Biochemist: The site on this AlpA family transcriptional regulator, from an unclassified Variovorax, mixes acidic, basic and greasy side chains along a loop and its neighbouring helices and strands. How does an antibody Fv accommodate all three?

The target sequence is MKNAVNATSEPLKQYPAGALLRVKDICGDRKHGKPGLLPIVSRTWLKWVEEGRVPKGILLGARTRVWPVEQVLAVRKGLAEGLSN

The starting Fv is VH: EVQLQESGPSLVKPSQTLSLTCSVTGDSITLYLWSWIRKFPGNKLEYMGYIWVGGLTDYHPSLKSRISITRDTSKNQYYLQLNSVTTEDTATYYCARPGYKYWGQGTSVTVSS VL: DIVLTQSPATLSVTPGDSVSLSCRASQSVESYLHWYQQKSHESPRLLIKYTKRLASGIPSRFSGSGSGTDFTLSINSVETEDFGMYFCQQDLSNVPTFGGGTKLEIK

Computed backbone of the complex, before any changes:
């Protein structure tokens, strides 16, 4: 069932407290059927970083940028509150 | 257009707490990062920290023991407290939004007996 | 912390000259290097982001180049409003840092 649109009933991956997420964990990977925590593409997340909407993340080694799951969930909560009444 | 404006005392005595306010207009502070940056005499700029959604903060390691950044979303303001100041904290203090297109005008603070 | 070293400390030029300002990082910052102008009694103004992307509203006489540890801000045909301080800044690492600045002044 690729591209299913019933996102409210689709299970989301659970992460332990303090888990460090790459962009693909945050936004998912449609090509490989991986759901994201947020309904956005990686380009949007990175643009939000550039605009100061989300932190730039933690650099691990030379090329790996990660975000604590708590930061991602804070963004998700803020989006839900902005969409809710 | 987004505008930031610092306010607070221009003179603080050593060992006291420096408290500054940044007032933001033109956008809500709720979903953006908001930082404090200072410029020392001699033109050295230093990132101090930011505050973000839910009151989440990040602080420069050298300041972590004495800095506090808070916000009041109902007033669209965020604040700097720097405890136990010394003359080495004399600087111009800026509020800014990361991405650093938007800065306040800066406020000069002198720490002196 | 990543140290950014700017040179020269002061550059004296006549309007119309073309100039280059250097920023060298103590370790690679990849392309995460940005440039600011600051005139007396003003806040910093973003000129260049990500090494070479001109910020909105910045004249095309400004340009940036470099990668890794060596970066250059170029001003083609300096105008009188260009005199002031120029800073580089990196935000690759977990603690953003700034260079010490280059003063561009009229000869």
């Amino acid at each position: 069932m690729k591209n299913a649109v019933n996102a409210t009933s689709e299970p989301l991956k659970q992460y332990p407290a303090g888990a460090l997420l790459r962009v693909k964990d945050i936004c998912g990977d449609r090509k490989h059927g991986k759901p994201g925590l947020l309904p956005i593409v990686s380009r949007t997340w990175l643009k939000w970083v550039e605009e100061g909407r989300v932190p730039k993340g933690i650099l691990l080694g030379a090329r790996t940028r990660v975000w604590p799951v708590e930061q991602v969930l804070a963004v998700r909560k803020g989006l839900a509150e902005g969409l809710s009444n | 257009e987004v505008q930031l404006q610092e306010s607070g005392p221009s003179l603080v005595k050593p060992s006291q707490t420096l408290s500054l306010t940044c007032s933001v207009t033109g956008d809500s502070i709720t979903l953006y990062l908001w930082s404090w940056i200072r410029k020392f005499p001699g033109n050295k700029l230093e990132y101090m920290g930011y505050i973000w959604v839910g009151g989440l903060t990040d602080y420069h390691p050298s300041l972590k023991s004495r800095i506090s950044i808070t916000r009041d979303t109902s007033k669209n303001q965020y604040y700097l407290q720097l405890n136990s100041v010394t003359t080495e904290d004399t600087a111009t203090y800026y509020c800014a939004r990361p991405g650093y297109k938007y800065w306040g005008q800066g406020t000069s603070v002198t720490v002196s007996s | 912390d990543i140290v950014l070293t700017q040179s020269p400390a002061t550059l004296s030029v006549t309007p119309g000259d073309s100039v280059s300002l250097s920023c060298r990082a103590s370790q690679s910052v990849e392309s995460y290097l940005h440039w600011y102008q600051q005139k007396s009694h003003e806040s910093p103004r973003l000129l260049i982001k990500y090494t070479k992307r001109l910020a909105s509203g910045i004249p095309s006489r400004f340009s940036g180049s470099g990668s890794g540890t060596d970066f250059t801000l170029s001003i083609n045909s300096v105008e009188t409003e260009d005199f002031g301080m120029y800073f580089c800044q990196q935000d690759l690492s977990n603690v953003p840092t700034f260079g010490g600045g280059t003063k561009l002044e009229i000869k």

Structural biologist: Nothing here is measured: structures and outcomes alike are computed. Numbering runs sequentially along each chain. Initially, heavy L33 and W52 lie against the target's G52 to P55 loop, with heavy W52 also reaching the helix bearing Q71, A74 and V75. The light chain meets target E50, K56 and L59. Each design is compared with the current lead, beginning with this Fv.

Biochemist: Would the Fv bind better or worse after heavy R97P?

Structural biologist: Neither; predicted binding is similar. This CDR-H3 arginine only grazes target E51, and proline makes no lasting contact. Heavy P98 gains packing on target G52 while heavy L33 loses it on target R53. The arginine seems dispensable, and the lead stands.

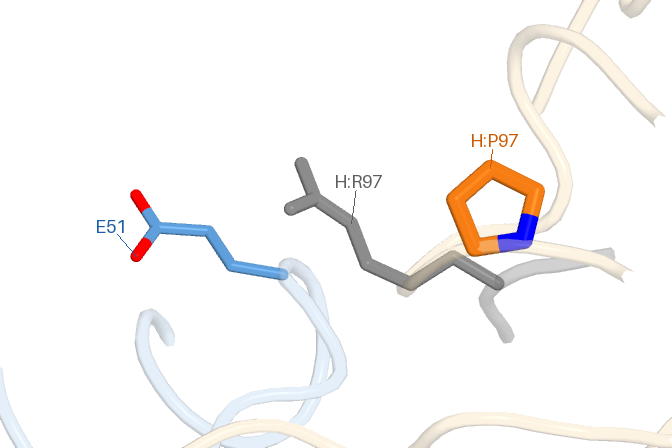
Heavy R97P near target E51, with the old side chain gray, the new one orange and target residues blue. Here and below, any dashes link polar atoms that lie close in one sampled model; a bond that most other predictions lack is treated as absent in the text.

Biochemist: Is heavy Y32S+L33E bad news for binding?

Structural biologist: Yes, very bad news in the prediction, so it is dropped. In CDR-H1, heavy Y32 rests on target R53, while heavy L33 covers target G52 through P55 and hydrogen-bonds to G52, backbone to backbone. The variant cannot be placed reliably. Losing a ring and putting charge against a greasy patch could both hurt.

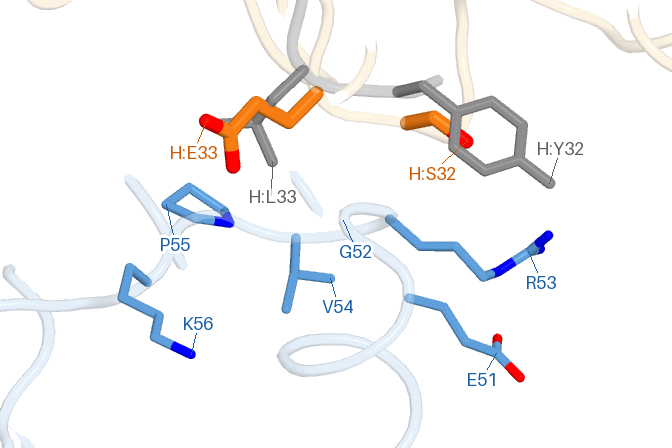
Heavy Y32S+L33E beside target E51 through K56.

Biochemist: Tell me whether heavy Y50V+R97Y gains or loses affinity.

Structural biologist: It loses predicted affinity and is set aside. Heavy Y50, in CDR-H2, lies against target P55, and heavy R97 brushes target E51; their replacements have no dependable pose. Aromatic rings pack well on proline, which may matter, but neither replacement is isolated.

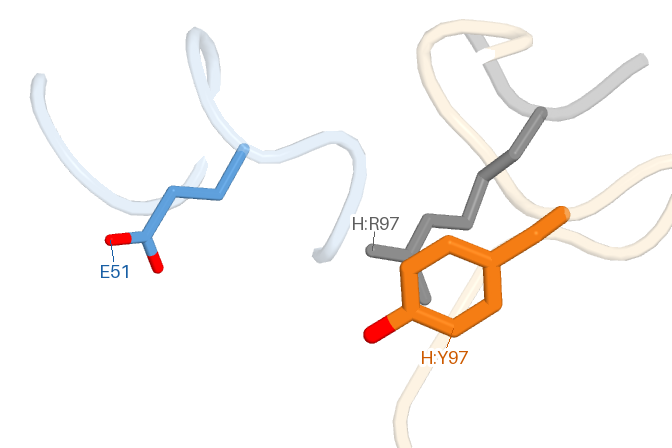
Heavy R97Y near target E51.

Biochemist: Is light R53K+N94W a stronger or weaker binder than the current lead?

Structural biologist: A weaker one, computationally, so the lead stays. Light R53 in CDR-L2 forms a salt bridge with target E50, and light N94 in CDR-L3 hydrogen-bonds to the target L59 backbone. The new arrangement is uncertain. Lysine keeps the charge with different geometry, and tryptophan adds bulk; either could be responsible.

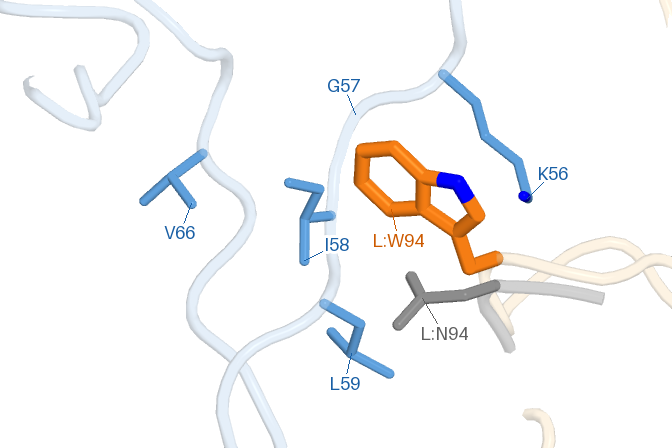
Light N94W, laid onto the earlier design's pose, near target K56 through L59 and V66.

Biochemist: Does heavy D58N retain less affinity than the current lead?

Structural biologist: No, it is predicted to hold more, and becomes the lead. Neither residue at this CDR-H2 position steadily touches the target, so direct contacts do not explain the gain. Elsewhere, light Y32 gains packing on target K56 and light N94 bonds to its backbone, while light D91 loses packing on that lysine and heavy L33 on target R53.

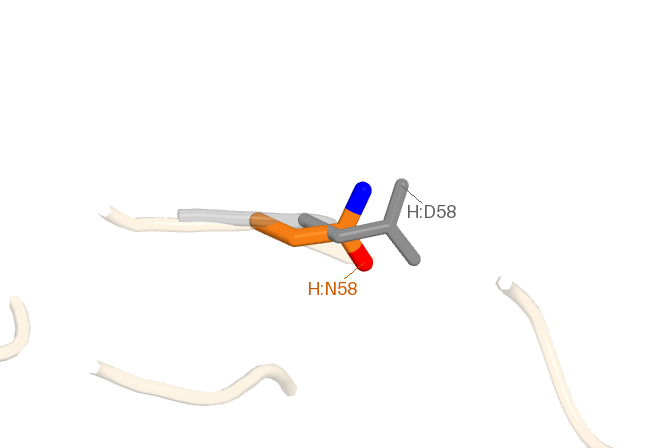
Heavy D58N, with no target residue close enough to draw.

Biochemist: Would binding be better or worse after heavy Y32F + light D91Y?

Structural biologist: Worse, the prediction says, and both are discarded. In the lead, heavy Y32 leans on target R53, and light D91 in CDR-L3 makes a salt bridge with target K56. No reliable pose emerges once the hydroxyl and carboxylate are gone, and their shares of the loss cannot be separated.

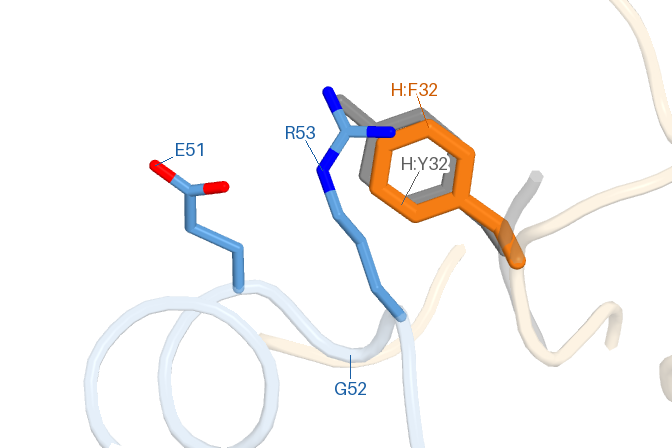
Heavy Y32F beside target E51, G52 and R53.

Biochemist: Does light E30K+Y50F spell trouble for binding?

Structural biologist: No, its predicted effect is neutral, leaving the lead in place. In CDR-L1, light E30 hardly reaches target L59, whereas lysine hydrogen-bonds to the target A62 backbone. In CDR-L2, phenylalanine rests on target E50 as tyrosine does. An added hydrogen bond need not improve a design.

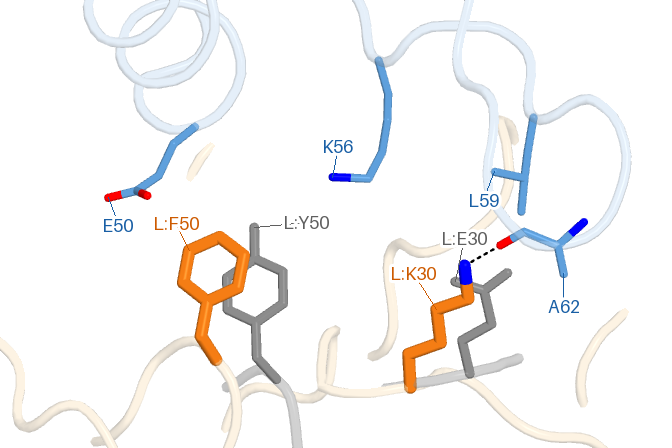
Light E30K+Y50F with target E50, K56, L59 and A62.

Biochemist: Does heavy Y32Q gain or lose affinity?

Structural biologist: It is predicted to lose affinity and is not kept. Glutamine still lies against target R53, and light Y50 and D91 even add contacts with target K56. I infer that a flat aromatic face suits the arginine better than a flexible amide does.

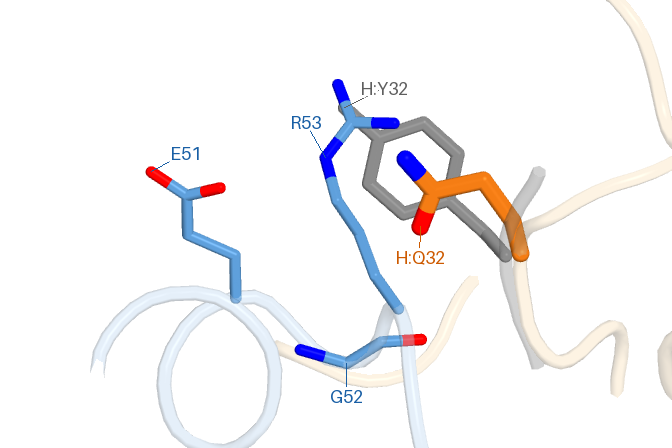
Heavy Y32Q beside target E51, G52 and R53.

Biochemist: Which describes light Y50K, a stronger binder or a weaker one?

Structural biologist: Neither; modelled binding is equivalent, and the lead is unchanged. Tyrosine packs against target E50, while lysine only skims it, forming no salt bridge despite the opposite charge. That ring appears to contribute little.

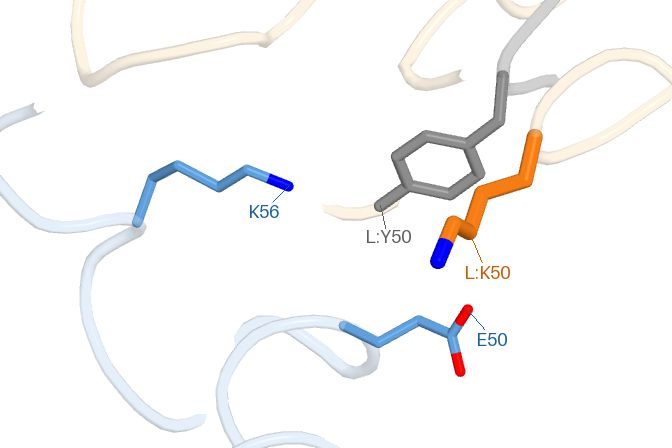
Light Y50K near target E50 and K56.

Biochemist: Does heavy Y32P keep less affinity than the current lead?

Structural biologist: Yes, less by prediction, so tyrosine stays. Proline scarcely reaches target G52 and R53, and heavy R97 now sits close to that target arginine, positive beside positive. Together with the glutamine result, this suggests the position needs a broad ring against target R53.

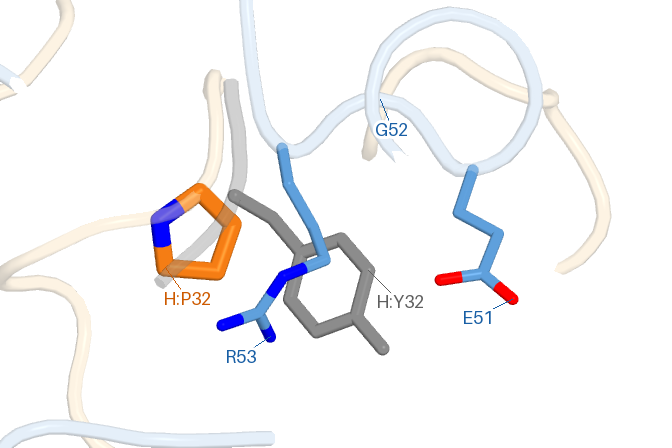
Heavy Y32P beside target E51, G52 and R53.

Biochemist: Would the Fv bind better or worse with light R53H?

Structural biologist: Worse, as computed, and arginine stays. It pairs with target E50, whereas the histidine variant has no trustworthy pose. Histidine is shorter and mostly neutral, so it probably cannot sustain the salt bridge. The earlier lysine design also falls short, though with a second replacement.

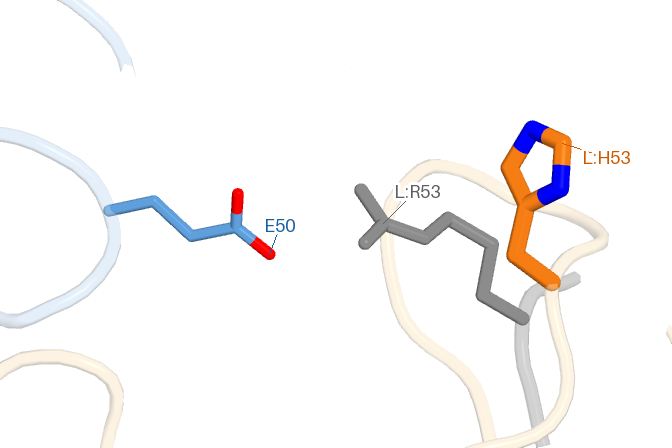
Light R53H near target E50.

Biochemist: Is light Y50F alone bad news?

Structural biologist: No, neither good nor bad for predicted binding, and it is not adopted. Both rings lie against target E50, so the hydroxyl looks unnecessary. This also implies that light E30K does little in the earlier pair.

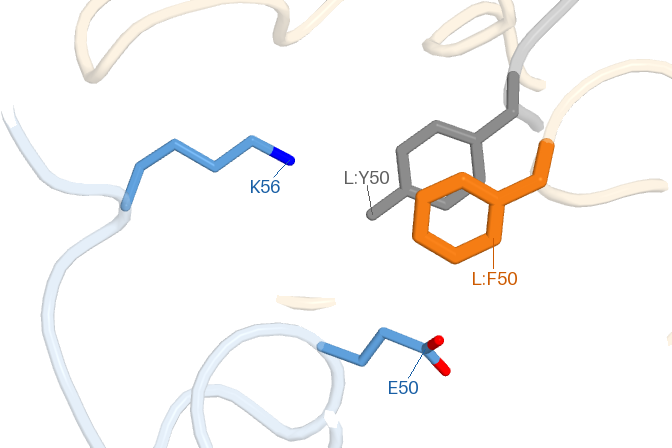
Light Y50F near target E50 and K56.

Biochemist: Tell me whether heavy L33S gains or loses affinity.

Structural biologist: It loses a great deal of predicted affinity and is rejected. The lead's leucine covers target G52, V54 and P55 and makes the backbone bond to G52; with serine, no convincing pose forms. Serine has the same backbone groups, so the greasy side chain is probably what seats this loop.

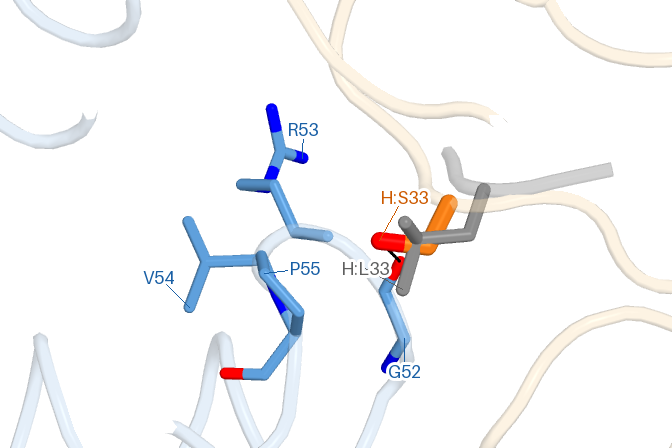
Heavy L33S beside target G52 through P55.

Biochemist: Is heavy L31R + light E30R stronger or weaker than the current lead?

Structural biologist: Stronger in the prediction, and both are carried forward. Heavy L31, in CDR-H1, only brushes target R53; arginine reaches the target's C-terminal tail, bonding to the G82 and N85 backbones and packing on L83 and N85. Light position 30 trades a glancing touch on target L59 for proximity to target R63 and R65, normally an unfavourable charge pairing. Heavy L33 regains target R53. The tail contacts are a plausible explanation, but neither replacement is tested alone.

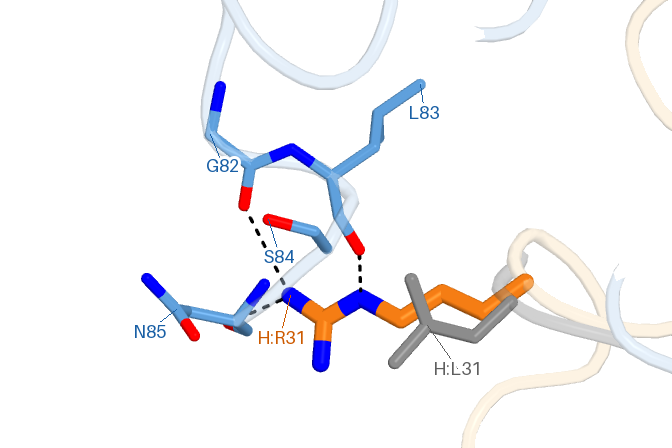
Heavy L31R beside target G82, L83, S84 and N85.

Biochemist: Does heavy W52F retain less affinity?

Structural biologist: No, it is expected to hold more and takes over as lead. This CDR-H2 tryptophan bonds to the target R53 backbone and touches target V54, P55, Q71, A74 and V75; phenylalanine keeps only P55 and Q71. Heavy Y32 and L33 also lose packing on target G52. However, heavy V53 gains target V75, and heavy L56 gains target Q71 and A74. The smaller ring may let its neighbours settle against the helix.

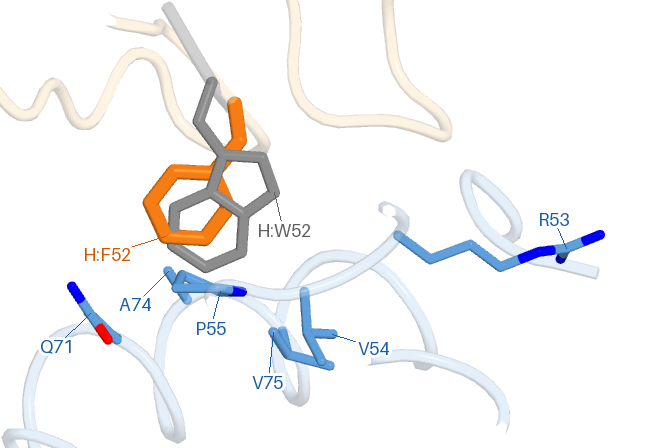
Heavy W52F with target R53, V54, P55, Q71, A74 and V75.

Biochemist: Would binding be better or worse after heavy L33V+F52W?

Structural biologist: Worse, according to the prediction, so the lead holds. Valine keeps the backbone bond and packs on target G52 in place of R53. Tryptophan recovers its broad contacts, but heavy V53 loses target V75 and heavy L56 loses target A74. That fits the idea that tryptophan obstructs its neighbours, although valine may also cost something.

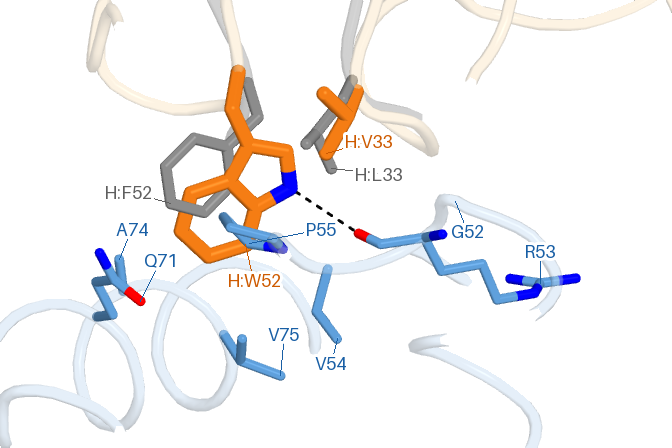
Heavy L33V+F52W with target G52 through P55, Q71, A74 and V75.

Biochemist: Is heavy L56F+G99P bad news for binding?

Structural biologist: No, it is predicted to be good news, and both enter the lead. In CDR-H2, phenylalanine keeps leucine's packing on target Q71 and A74 and adds E70. In CDR-H3, glycine has no persistent contact, whereas proline rests on target E51. Light S93 loses a bond to the target L59 backbone. Wider helix coverage, a stiffer loop or both could explain the gain.

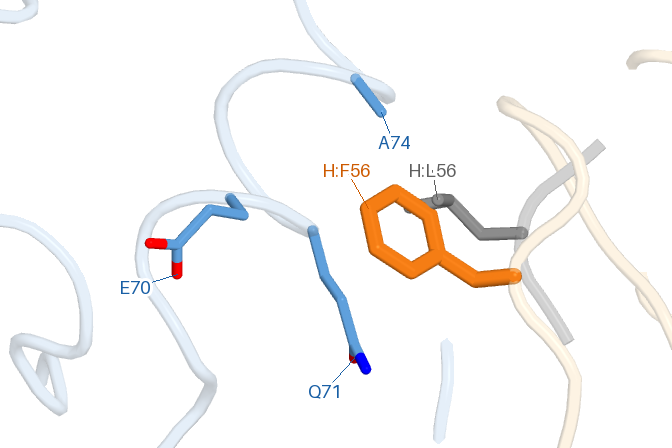
Heavy L56F against target E70, Q71 and A74.

Biochemist: Does heavy L33M+F52D gain or lose affinity?

Structural biologist: It loses heavily in predicted affinity and is not kept. Methionine preserves the backbone bond and packing on target V54 and P55, exchanging R53 for G52. Aspartate only grazes target P55, where phenylalanine packs, along with Q71 and A74. Heavy V53 and F56 both lose target A74. I suspect the charge beside a nonpolar patch, but methionine may share the blame.

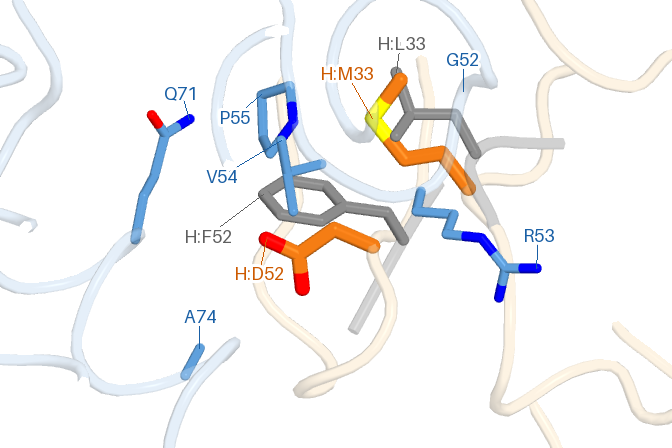
Heavy L33M+F52D with target G52 through P55, Q71 and A74.

Biochemist: Which design comes out best overall?

Structural biologist: The one carrying heavy L31R+W52F+L56F+D58N+G99P and light E30R. It is predicted to bind far better than the starting Fv, with moderate confidence in the interface.

Its sequence is VH: EVQLQESGPSLVKPSQTLSLTCSVTGDSITRYLWSWIRKFPGNKLEYMGYIFVGGFTNYHPSLKSRISITRDTSKNQYYLQLNSVTTEDTATYYCARPPYKYWGQGTSVTVSS VL: DIVLTQSPATLSVTPGDSVSLSCRASQSVRSYLHWYQQKSHESPRLLIKYTKRLASGIPSRFSGSGSGTDFTLSINSVETEDFGMYFCQQDLSNVPTFGGGTKLEIK

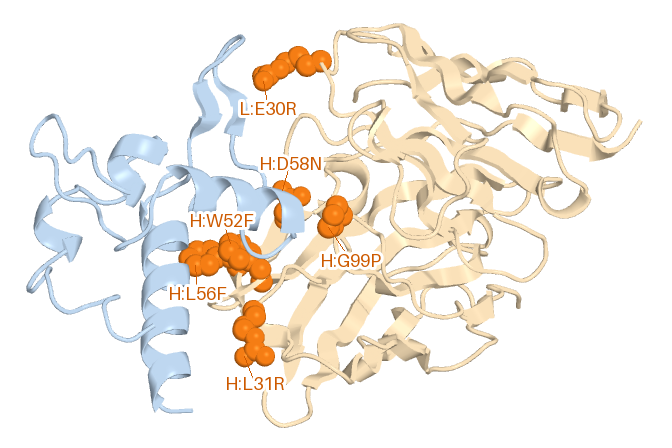
The whole final complex, with the target pale blue, the binder pale orange and side chains that differ from the start as orange spheres.

Biochemist: What does this target want from a binder?

Structural biologist: The predictions favor a nonpolar centre with charge pairs around it. Heavy position 33 wants leucine over target V54 and P55, with its backbone bonded to target G52. Heavy position 32 wants tyrosine, which in the final design both packs against and hydrogen-bonds to target R53. Phenylalanine beats tryptophan at heavy position 52, on target P55, apparently leaving heavy V53 and F56 room to cover the helix around target A74.

Light R53 pairs with target E50, and light D91 with target K56, though only the arginine is tested alone. Neutral asparagine is favored at heavy position 58 for unclear reasons. Heavy R31, F56 and P99 and light R30 arrive in pairs, so their individual value is uncertain, and heavy R31's tail contacts do not persist in the final model. Light position 50 tolerates phenylalanine or lysine.

The predictions argue against small polar or acidic residues at heavy positions 33 and 52, removing the ring at heavy position 32, and giving up the salt bridge to target E50.